Designing a minibinder against a DUF4259 domain-containing protein

Target sequence: MNEDGLPVAHPNFLKHFTADIYEDVANDLAPFGSDEGYDMIFSAAECRREVSAQTTVEELLDVADAPLNIDWDEAFDEDDASFDAALVVSAAFALIRLTGRIDKPGLDKALLALDVLIEDFGEEPELLQQKADLESWES

Starting binder sequence: SRAEQLARARRDIVKAEEQLRRLDAEEAREGAGSPDGPRRARYKRFLQRKLVVKRELRAELEAA

Predicted complex (target, then binder):
């Protein structure tokens, strides 16, 4: 790996997330290519002893020092949601990358978050791929 | 570490401020209604929310 390589992925992540975007650190629309996504995966990996098979997306955000005050059971507030949505998506992918699984509430919220990003930034191939792959996730 | 987290927050703030300044300059130079106006407005809201979050983080890290 070059010096921009991502933390080692769990085999379950690699088996399911095969598109080039999942290793892309420069594409702002890739899960780990934006500033938010890159910081998320590296912050979570630095605290990997606090990340376990039981960690939720909400808890990962707290571990990564990026807690959000959102309602995990409700849709996003449509007016100012896109940054929060980007963090949720990045945390969801980071959790699966590090642990090979994801909690149901976190997965559901990440799917809602991708809908927010697609509405706000367009039906970009990267976002559609992420949505399709999370929709087909079976852990 | 706290020092690394603080350095990242400071860099994120500077970068977001520069991005907003660039978007404001683009808006000022556009004489015709750009089809990208609504998309640019949404991205500005993204950056403004990012700054709120990152400035709060910076303050917490500096106080600790």
């Amino acid at each position: 790996m070059n010096e921009d390589g991502l933390p080692v992925a769990h085999p379950n992540f690699l088996k399911h997330f095969t598109a080039d975007i999942y290793e892309d650190v420069a594409n702002d629309l890739a899960p780990f290519g934006s500033d938010e996504g890159y910081d998320m995966i590296f912050s979570a990996a630095e605290c990997r002893r606090e990340v376990s098979a039981q960690t939720t997306v909400e808890e990962l955000l707290d571990v990564a020092d990026a807690p959000l005050n959102i309602d995990w059971d409700e849709a996003f507030d449509e007016d100012d949601a896109s940054f929060d949505a980007a963090l949720v998506v990045s945390a969801a992918f980071a959790l699966i990358r590090l642990t090979g699984r994801i909690d149901k509430p976190g997965l559901d919220k990440a799917l809602l978050a991708l809908d927010v990003l697609i509405e706000d930034f367009g039906e970009e191939p990267e976002l559609l791929q992420q949505k399709a792959d999370l929709e087909s996730w079976e852990s | 570490s706290r020092a690394e987290q603080l350095a990242r927050a400071r860099r994120d703030i500077v970068k977001a401020e520069e991005q907003l300044r660039r978007l404001d300059a683009e808006e000022a130079r556009e004489g015709a209604g750009s089809p990208d106006g609504p998309r640019r407005a949404r991205y500005k809201r993204f950056l403004q929310r990012k700054l709120v979050v990152k400035r709060e983080l910076r303050a917490e890290l500096e106080a600790a």

Every structure and binding outcome described here was predicted by computation, and none was measured.

1. The first design made Y43→L, R49→I and K50→W in the binder's second helix. Y43 had rested against the target's F121, while R49 and K50 both lay against its F83, with R49 salt-bridged to D84 and K50 to D35 and E36. For this variant, we'd expect much weaker binding than for the starting design, which remained the running best. No reliable bound arrangement emerged. Replacing two positive side chains with hydrophobic ones probably left those target carboxylates without partners.

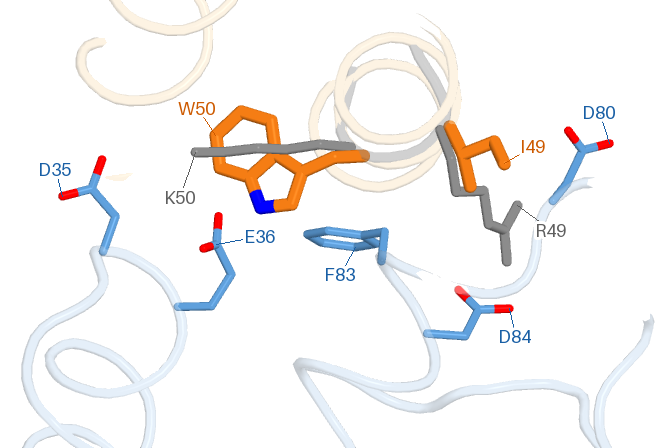
K50→W and R49→I, overlaid on the earlier pose near D35, E36, F83 and D84, with old side chains in gray, new ones in orange and target residues in blue. Each close-up shows one of several predicted models, with close polar atoms joined by dashes; the discussion ignores those that don't recur across predictions.

2. Next came E4→D in the first helix and K54→R in the second. E4 had sat near the target's similarly charged E46, and K54 had grazed its D39. In silico, the pair sharply lowered affinity. The binder could not be placed with any certainty. Both edits preserved charge, and the old contacts do not explain so large a loss.

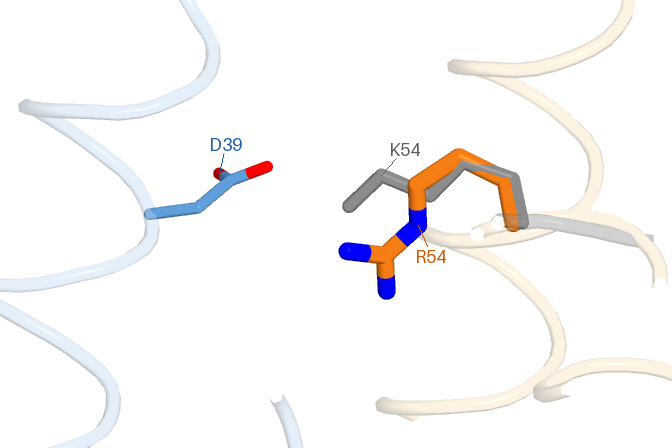
K54→R, overlaid on the earlier pose beside the target's D39.

3. This design combined F46→N, R49→K and L57→Y. The binder's F46 had nestled among the target's S82, F83, A86 and F121, R49 had engaged F83 and D84, and L57 had brushed D65. With these edits, predicted binding went down. The complex was too uncertain to assign contacts. I suspect the small, polar asparagine filled that largely hydrophobic patch poorly, though the other edits may have contributed.

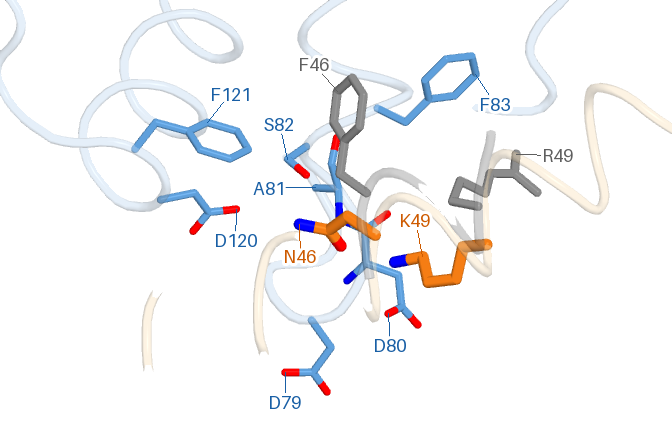
F46→N and R49→K, overlaid on the earlier pose near target residues including D80, S82, F83 and F121.

4. The edits here were R42→H, R49→Y and L61→R. R42 had lain against the target's D120 and hydrogen-bonded to its backbone, R49 had paired with D84 beside F83, and L61 had no lasting contact. We'd expect this variant to bind more weakly than the running best. Its placement was unresolved. Histidine and tyrosine were plausibly poor substitutes for long, positive side chains facing aspartates.

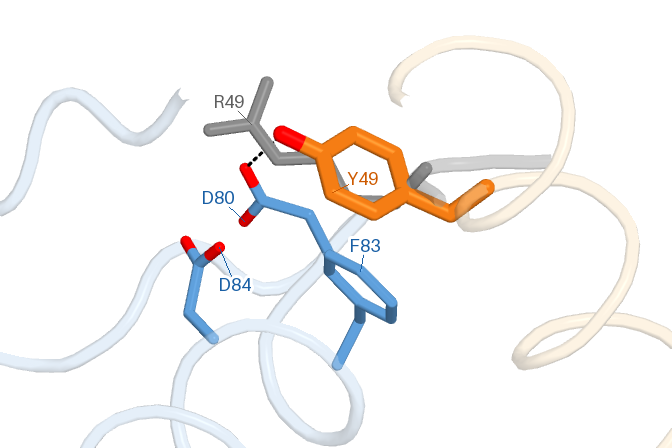
R49→Y beside the target's D80, F83 and D84.

5. D12→Q in the first helix came with Y43→E and L57→I in the second. D12 had been close to the target's acidic D35 and D39, Y43 had leaned on F121, and L57 had skimmed D65. In silico, these edits raised affinity, and all three were carried into a new running best. Q12 settled against D35 and hydrogen-bonded to D39, while I57 still only skimmed D65. E43 made no persistent contact, and the binder's R39 lost its hydrogen bond to the F121 backbone. Exchanging a repelled carboxylate for an amide that donates hydrogen bonds likely outweighed those losses.

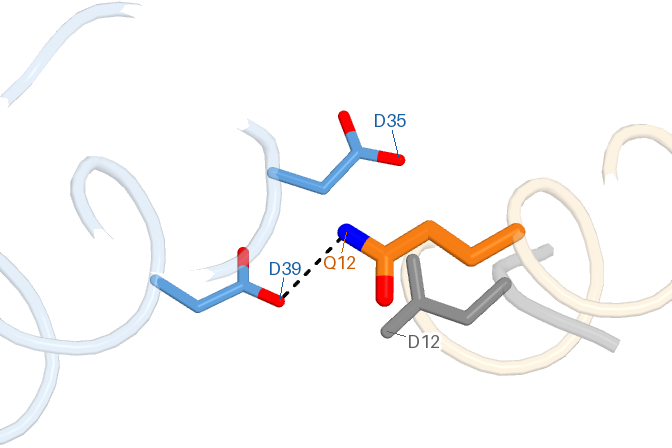
D12→Q beside the target's D35 and D39.

6. The next design made S1→R, K50→R and K54→L. S1, at the binder's N terminus, had just reached the target's E46. K50 had bridged D35 and E36 while lying against F83, and K54 by now formed a salt bridge with D39. With these edits, modelled binding fell steeply. No dependable complex was obtained. Leucine could not have kept the D39 bridge, and arginine's broader tip may have fitted badly where K50 had been.

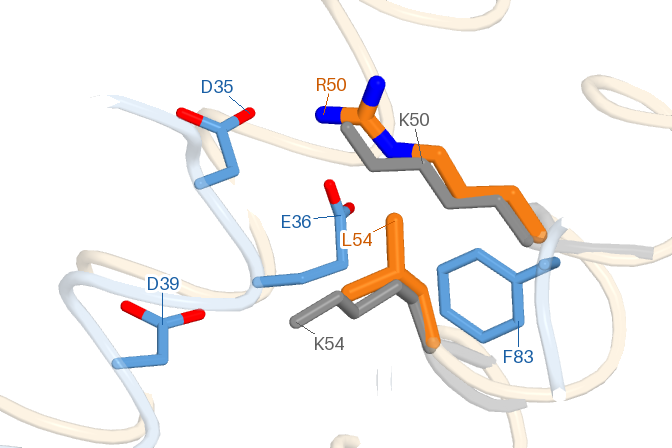
K50→R and K54→L, overlaid on the earlier pose near the target's D35, E36, D39 and F83.

7. Here Q12→R and F46→W accompanied K54→L. Q12 had touched the target's D35 and D39, F46 had occupied the patch around F83 and F121, and K54 had paired with D39. We'd expect far weaker binding than the running best's. The binding position was again uncertain. The missing lysine was a suspect shared with the previous design, but tryptophan may also have been too bulky for the patch.

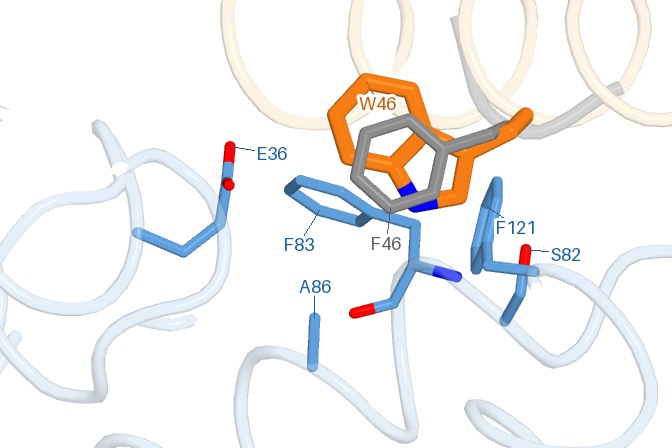
F46→W, overlaid on the earlier pose among the target's E36, S82, F83, A86 and F121.

8. R42→K and Q48→R both fell in the second helix. R42 had contacted the target's D120, including a backbone hydrogen bond, whereas Q48 had no regular partner. In silico, affinity rose, and this became the running best. K42 stayed against D120 without the hydrogen bond, and R48 found no partner either. Elsewhere, the binder's R8 came to rest against D39, and Q12 eased away from D35. The contacts do not clearly explain the gain, though extra positive charge may have helped against so acidic a target.

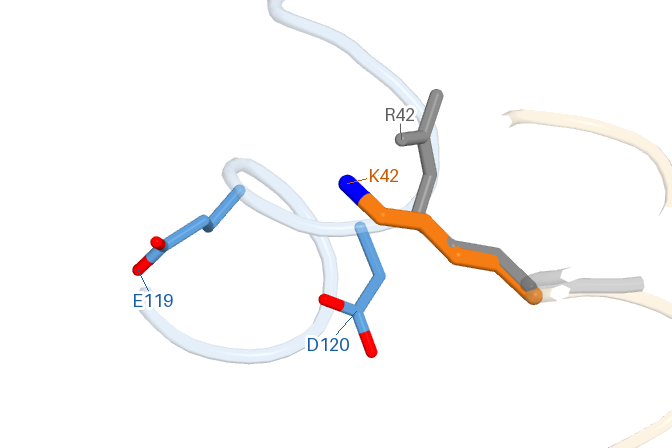
R42→K beside the target's E119 and D120.

9. This design carried R8→K, Q12→G and L61→V. In the first helix, R8 had salt-bridged to the target's D39 and hydrogen-bonded to S43, and Q12 had lightly touched D35 and D39. L61 had been clear of the interface. With these edits, predicted binding dropped. K8 kept only the bond to S43, G12 and V61 had no stable contacts, and K50 lost its bridge to D35. New contacts from the binder's Q5 to D65 and K15 to D35 apparently did not compensate. Lysine's shorter reach and glycine's tendency to loosen a helix were both plausible causes.

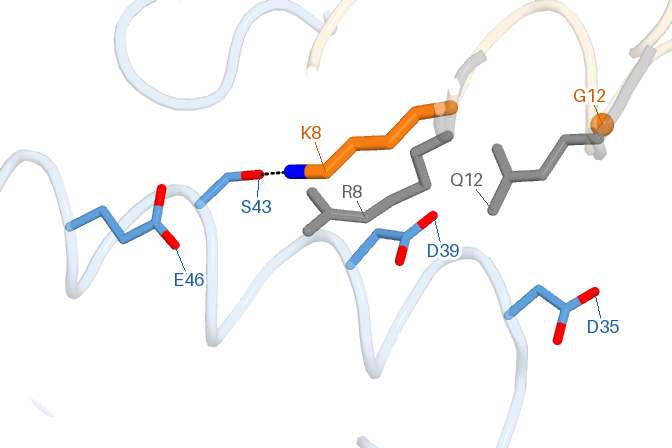
R8→K and Q12→G near the target's D35, D39, S43 and E46.

10. E4→V and Q5→K were combined with I57→L, which restored the original leucine. E4 had faced the target's negative E46, Q5 had grazed D65, and I57 had lain against D65 and P67. We'd expect much stronger binding for this variant, which became the running best. K5 formed a salt bridge with E46, while V4 and L57 made no sustained contact. Along the first helix, R8 gained contact with the target's Y38, Q12 returned to D35, and K15 added a bridge to D28. Replacing repulsion near E46 with attraction probably seated this helix better, although no edit was tested alone.

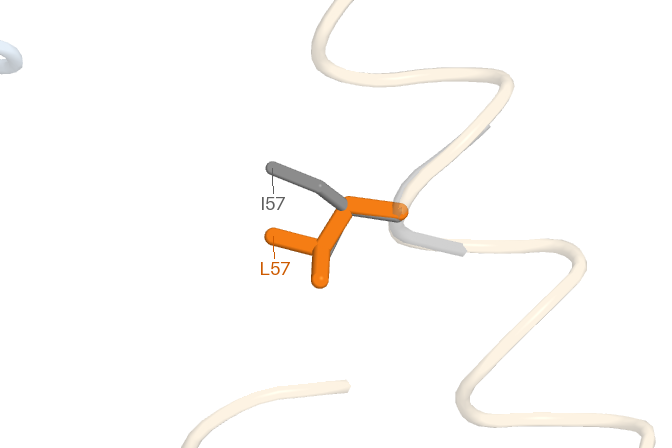
I57→L, with the old binder overlaid on the new pose and no target residue near enough to draw.

11. R8→D, R11→A and K15→L all lay in the first helix. R8 had rested on the target's Y38 and paired with D39, K15 had bridged D28 and D35, and R11 had no fixed partner. In silico, affinity fell drastically. The binder adopted a different pose, with D8 near the like-charged E119, L15 brushing D79 and A11 unengaged. Stripping positive charge from this helix likely removed its hold on the acidic surface.

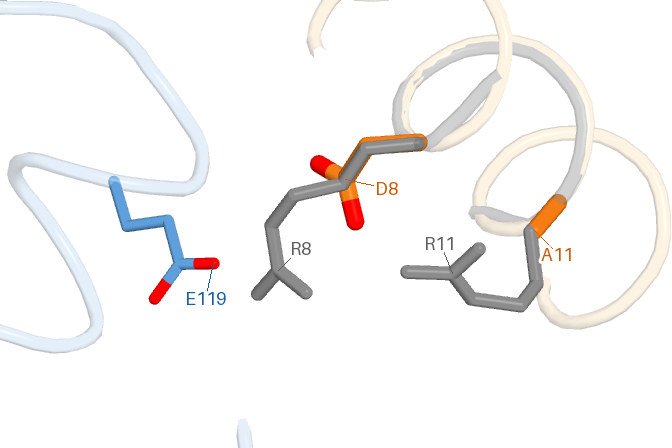
R8→D and R11→A with the target's E119, the old binder overlaid on the new pose.

12. The next pair was K5→A and F46→N. K5 had bridged to the target's E46, and the binder's F46 had touched E36, S82, F83, A86 and F121. With these edits, computed binding went down sharply. There was no trustworthy docked structure, as with the earlier design containing N46. Each helix had presumably lost an anchor, one ionic and one hydrophobic.

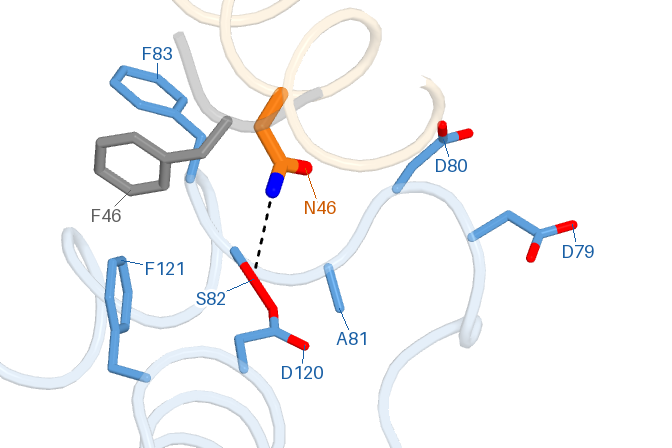
F46→N near target residues including S82, F83, D120 and F121.

13. This design made K5→M, Q12→E and R39→T. K5 had paired with the target's E46, Q12 had contacted D35 and hydrogen-bonded to D39, and the binder's R39 had only grazed D120. We'd expect binding far below the running best's. M5 and L57 lay against D65, T39 had no consistent partner, and E12 sat beside the negative D35 and D39. The K15–D28 and K42–D120 bridges disappeared, as did R8's contact with Y38. The likely trouble was renewed repulsion at position 12 together with the lost E46 bridge.

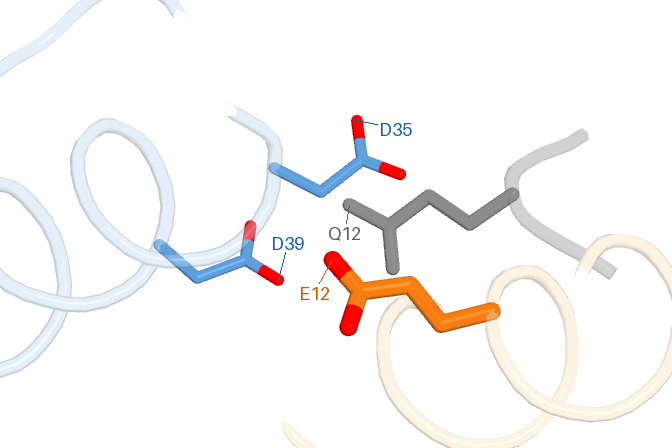
Q12→E beside the target's D35 and D39.

14. R11→A was tried with K42→F and E43→Q. R11 had been unengaged, K42 now had a salt bridge to the target's D120, and E43 had come to lie against F121. In silico, these edits greatly reduced affinity. F42 touched D120 and F121, but A11 and Q43 held no contacts. The binder shifted, losing K15's bridge to D28, F46's contact with E36 and R49's hydrogen bond to the P67 backbone. An aromatic ring seemed a poor trade for a positive charge beside D120.

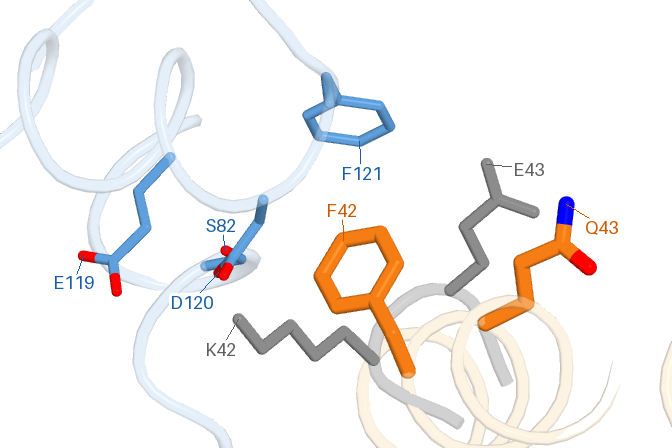
K42→F and E43→Q near the target's S82, E119, D120 and F121.

15. Here the edits were K5→Q and Q12→E. K5 had been the partner of the target's E46, and Q12 of its D35 and D39. With this pair, predicted binding dropped steeply. Q5 merely brushed S43 and D65, and E12 again faced both aspartates. The K15–D28 and K42–D120 bridges and the R49–P67 hydrogen bond were lost. Since R39 was untouched, this supported the charge explanation for design 13, without separating position 5 from position 12.

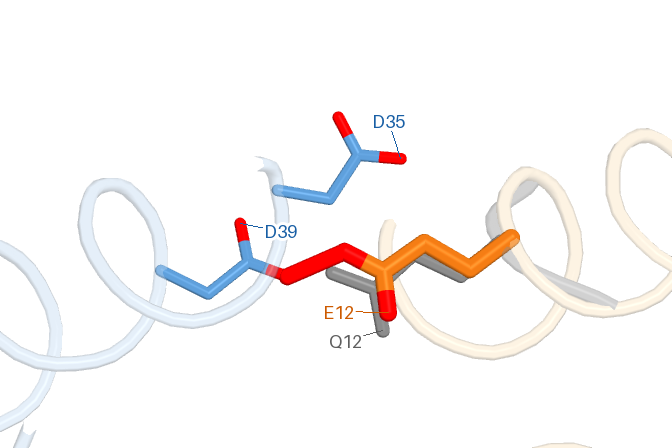
Q12→E near the target's D35 and D39, with the old binder overlaid on the new pose.

16. This design combined K15→R, R45→E and R49→H. K15 had bridged the target's D28 and D35, and R45 had hydrogen-bonded to the D79 backbone. R49 had paired with D80 and D84, hydrogen-bonded to P67 and N69, and lain against F83. We'd expect binding on par with the running best's, and the edits were not kept. R15 retained the D28 bridge, E45 grazed D79 and D80, and H49 kept only F83. K42 also lost its bridge to D120. The contacts do not explain this tolerance, though these loop-facing arginines may have mattered less than their interactions suggested.

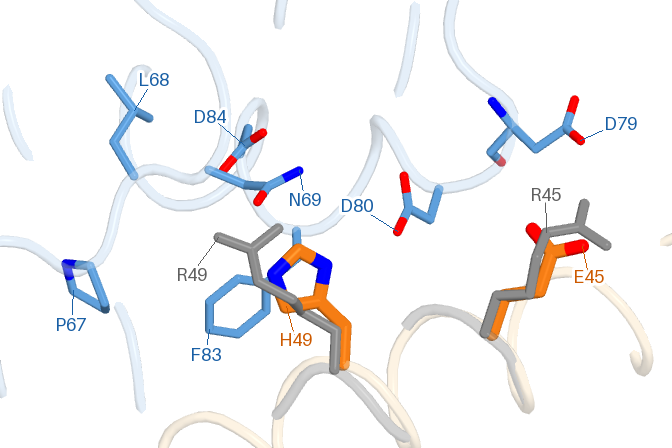
R49→H and R45→E near target residues including P67, N69, D79, D80, F83 and D84.

17. V4→I, K5→R and K15→R were all in the first helix. V4 had no settled contact, K5 had paired with the target's E46, and K15 with D28 and D35. In silico, affinity went down. I4 brushed E46, R5 paired with D65 instead, and R15 bridged only to D35. R8 left Y38 and D39 for S43 and E46, and Q12 lost its close fit against D35. Charge was conserved, so the cost probably came from the reshuffled partners.

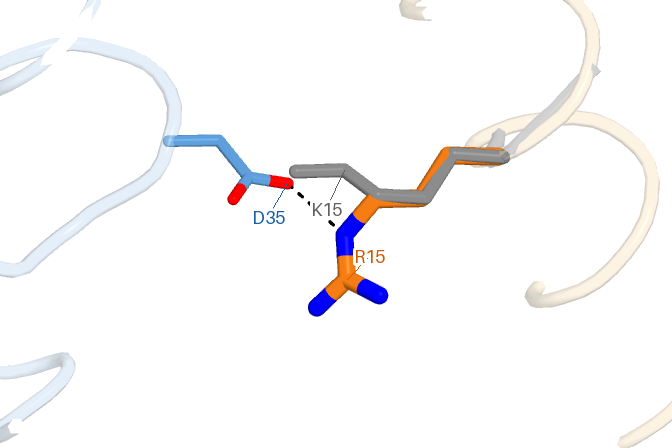
K15→R beside the target's D35, with the old binder overlaid on the new pose.

The best overall was design 10, predicted to bind far more strongly than the start through a confidently modelled interface. It retained E4→V, Q5→K, D12→Q, R42→K, Y43→E and Q48→R.

Final binder sequence: SRAVKLARARRQIVKAEEQLRRLDAEEAREGAGSPDGPRRAKEKRFLRRKLVVKRELRAELEAA

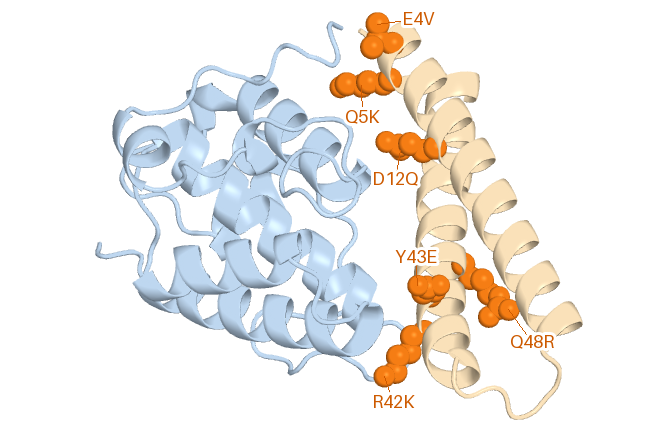
The final complex, with the target in pale blue, the binder in pale orange and side chains that differ from the start as orange spheres.

For this acidic target, the predictions favored positive side chains around a small hydrophobic center, with the caveat that edits always came in groups. On the binder's first helix, they favored K5 for the target's E46, R8 for Y38 and D39, a neutral Q12 for D35 and D39, and K15 for D28 and D35. On the second, they favored F46 in the patch around the target's F83 and F121, with V53 against P67 and F83. Lysines completed that face, with K42 at D120, K50 at D35 and E36, and K54 at D39. R45 and R49 reached the target's loops but appeared more negotiable.

The predictions argued against acidic residues at binder positions 4, 8 and 12, against replacing F46 with something polar or bulkier, and against trading the interface lysines for uncharged residues. Even lysine and arginine were not reliably interchangeable, which suggested that the reach and shape of a side chain mattered along with its charge.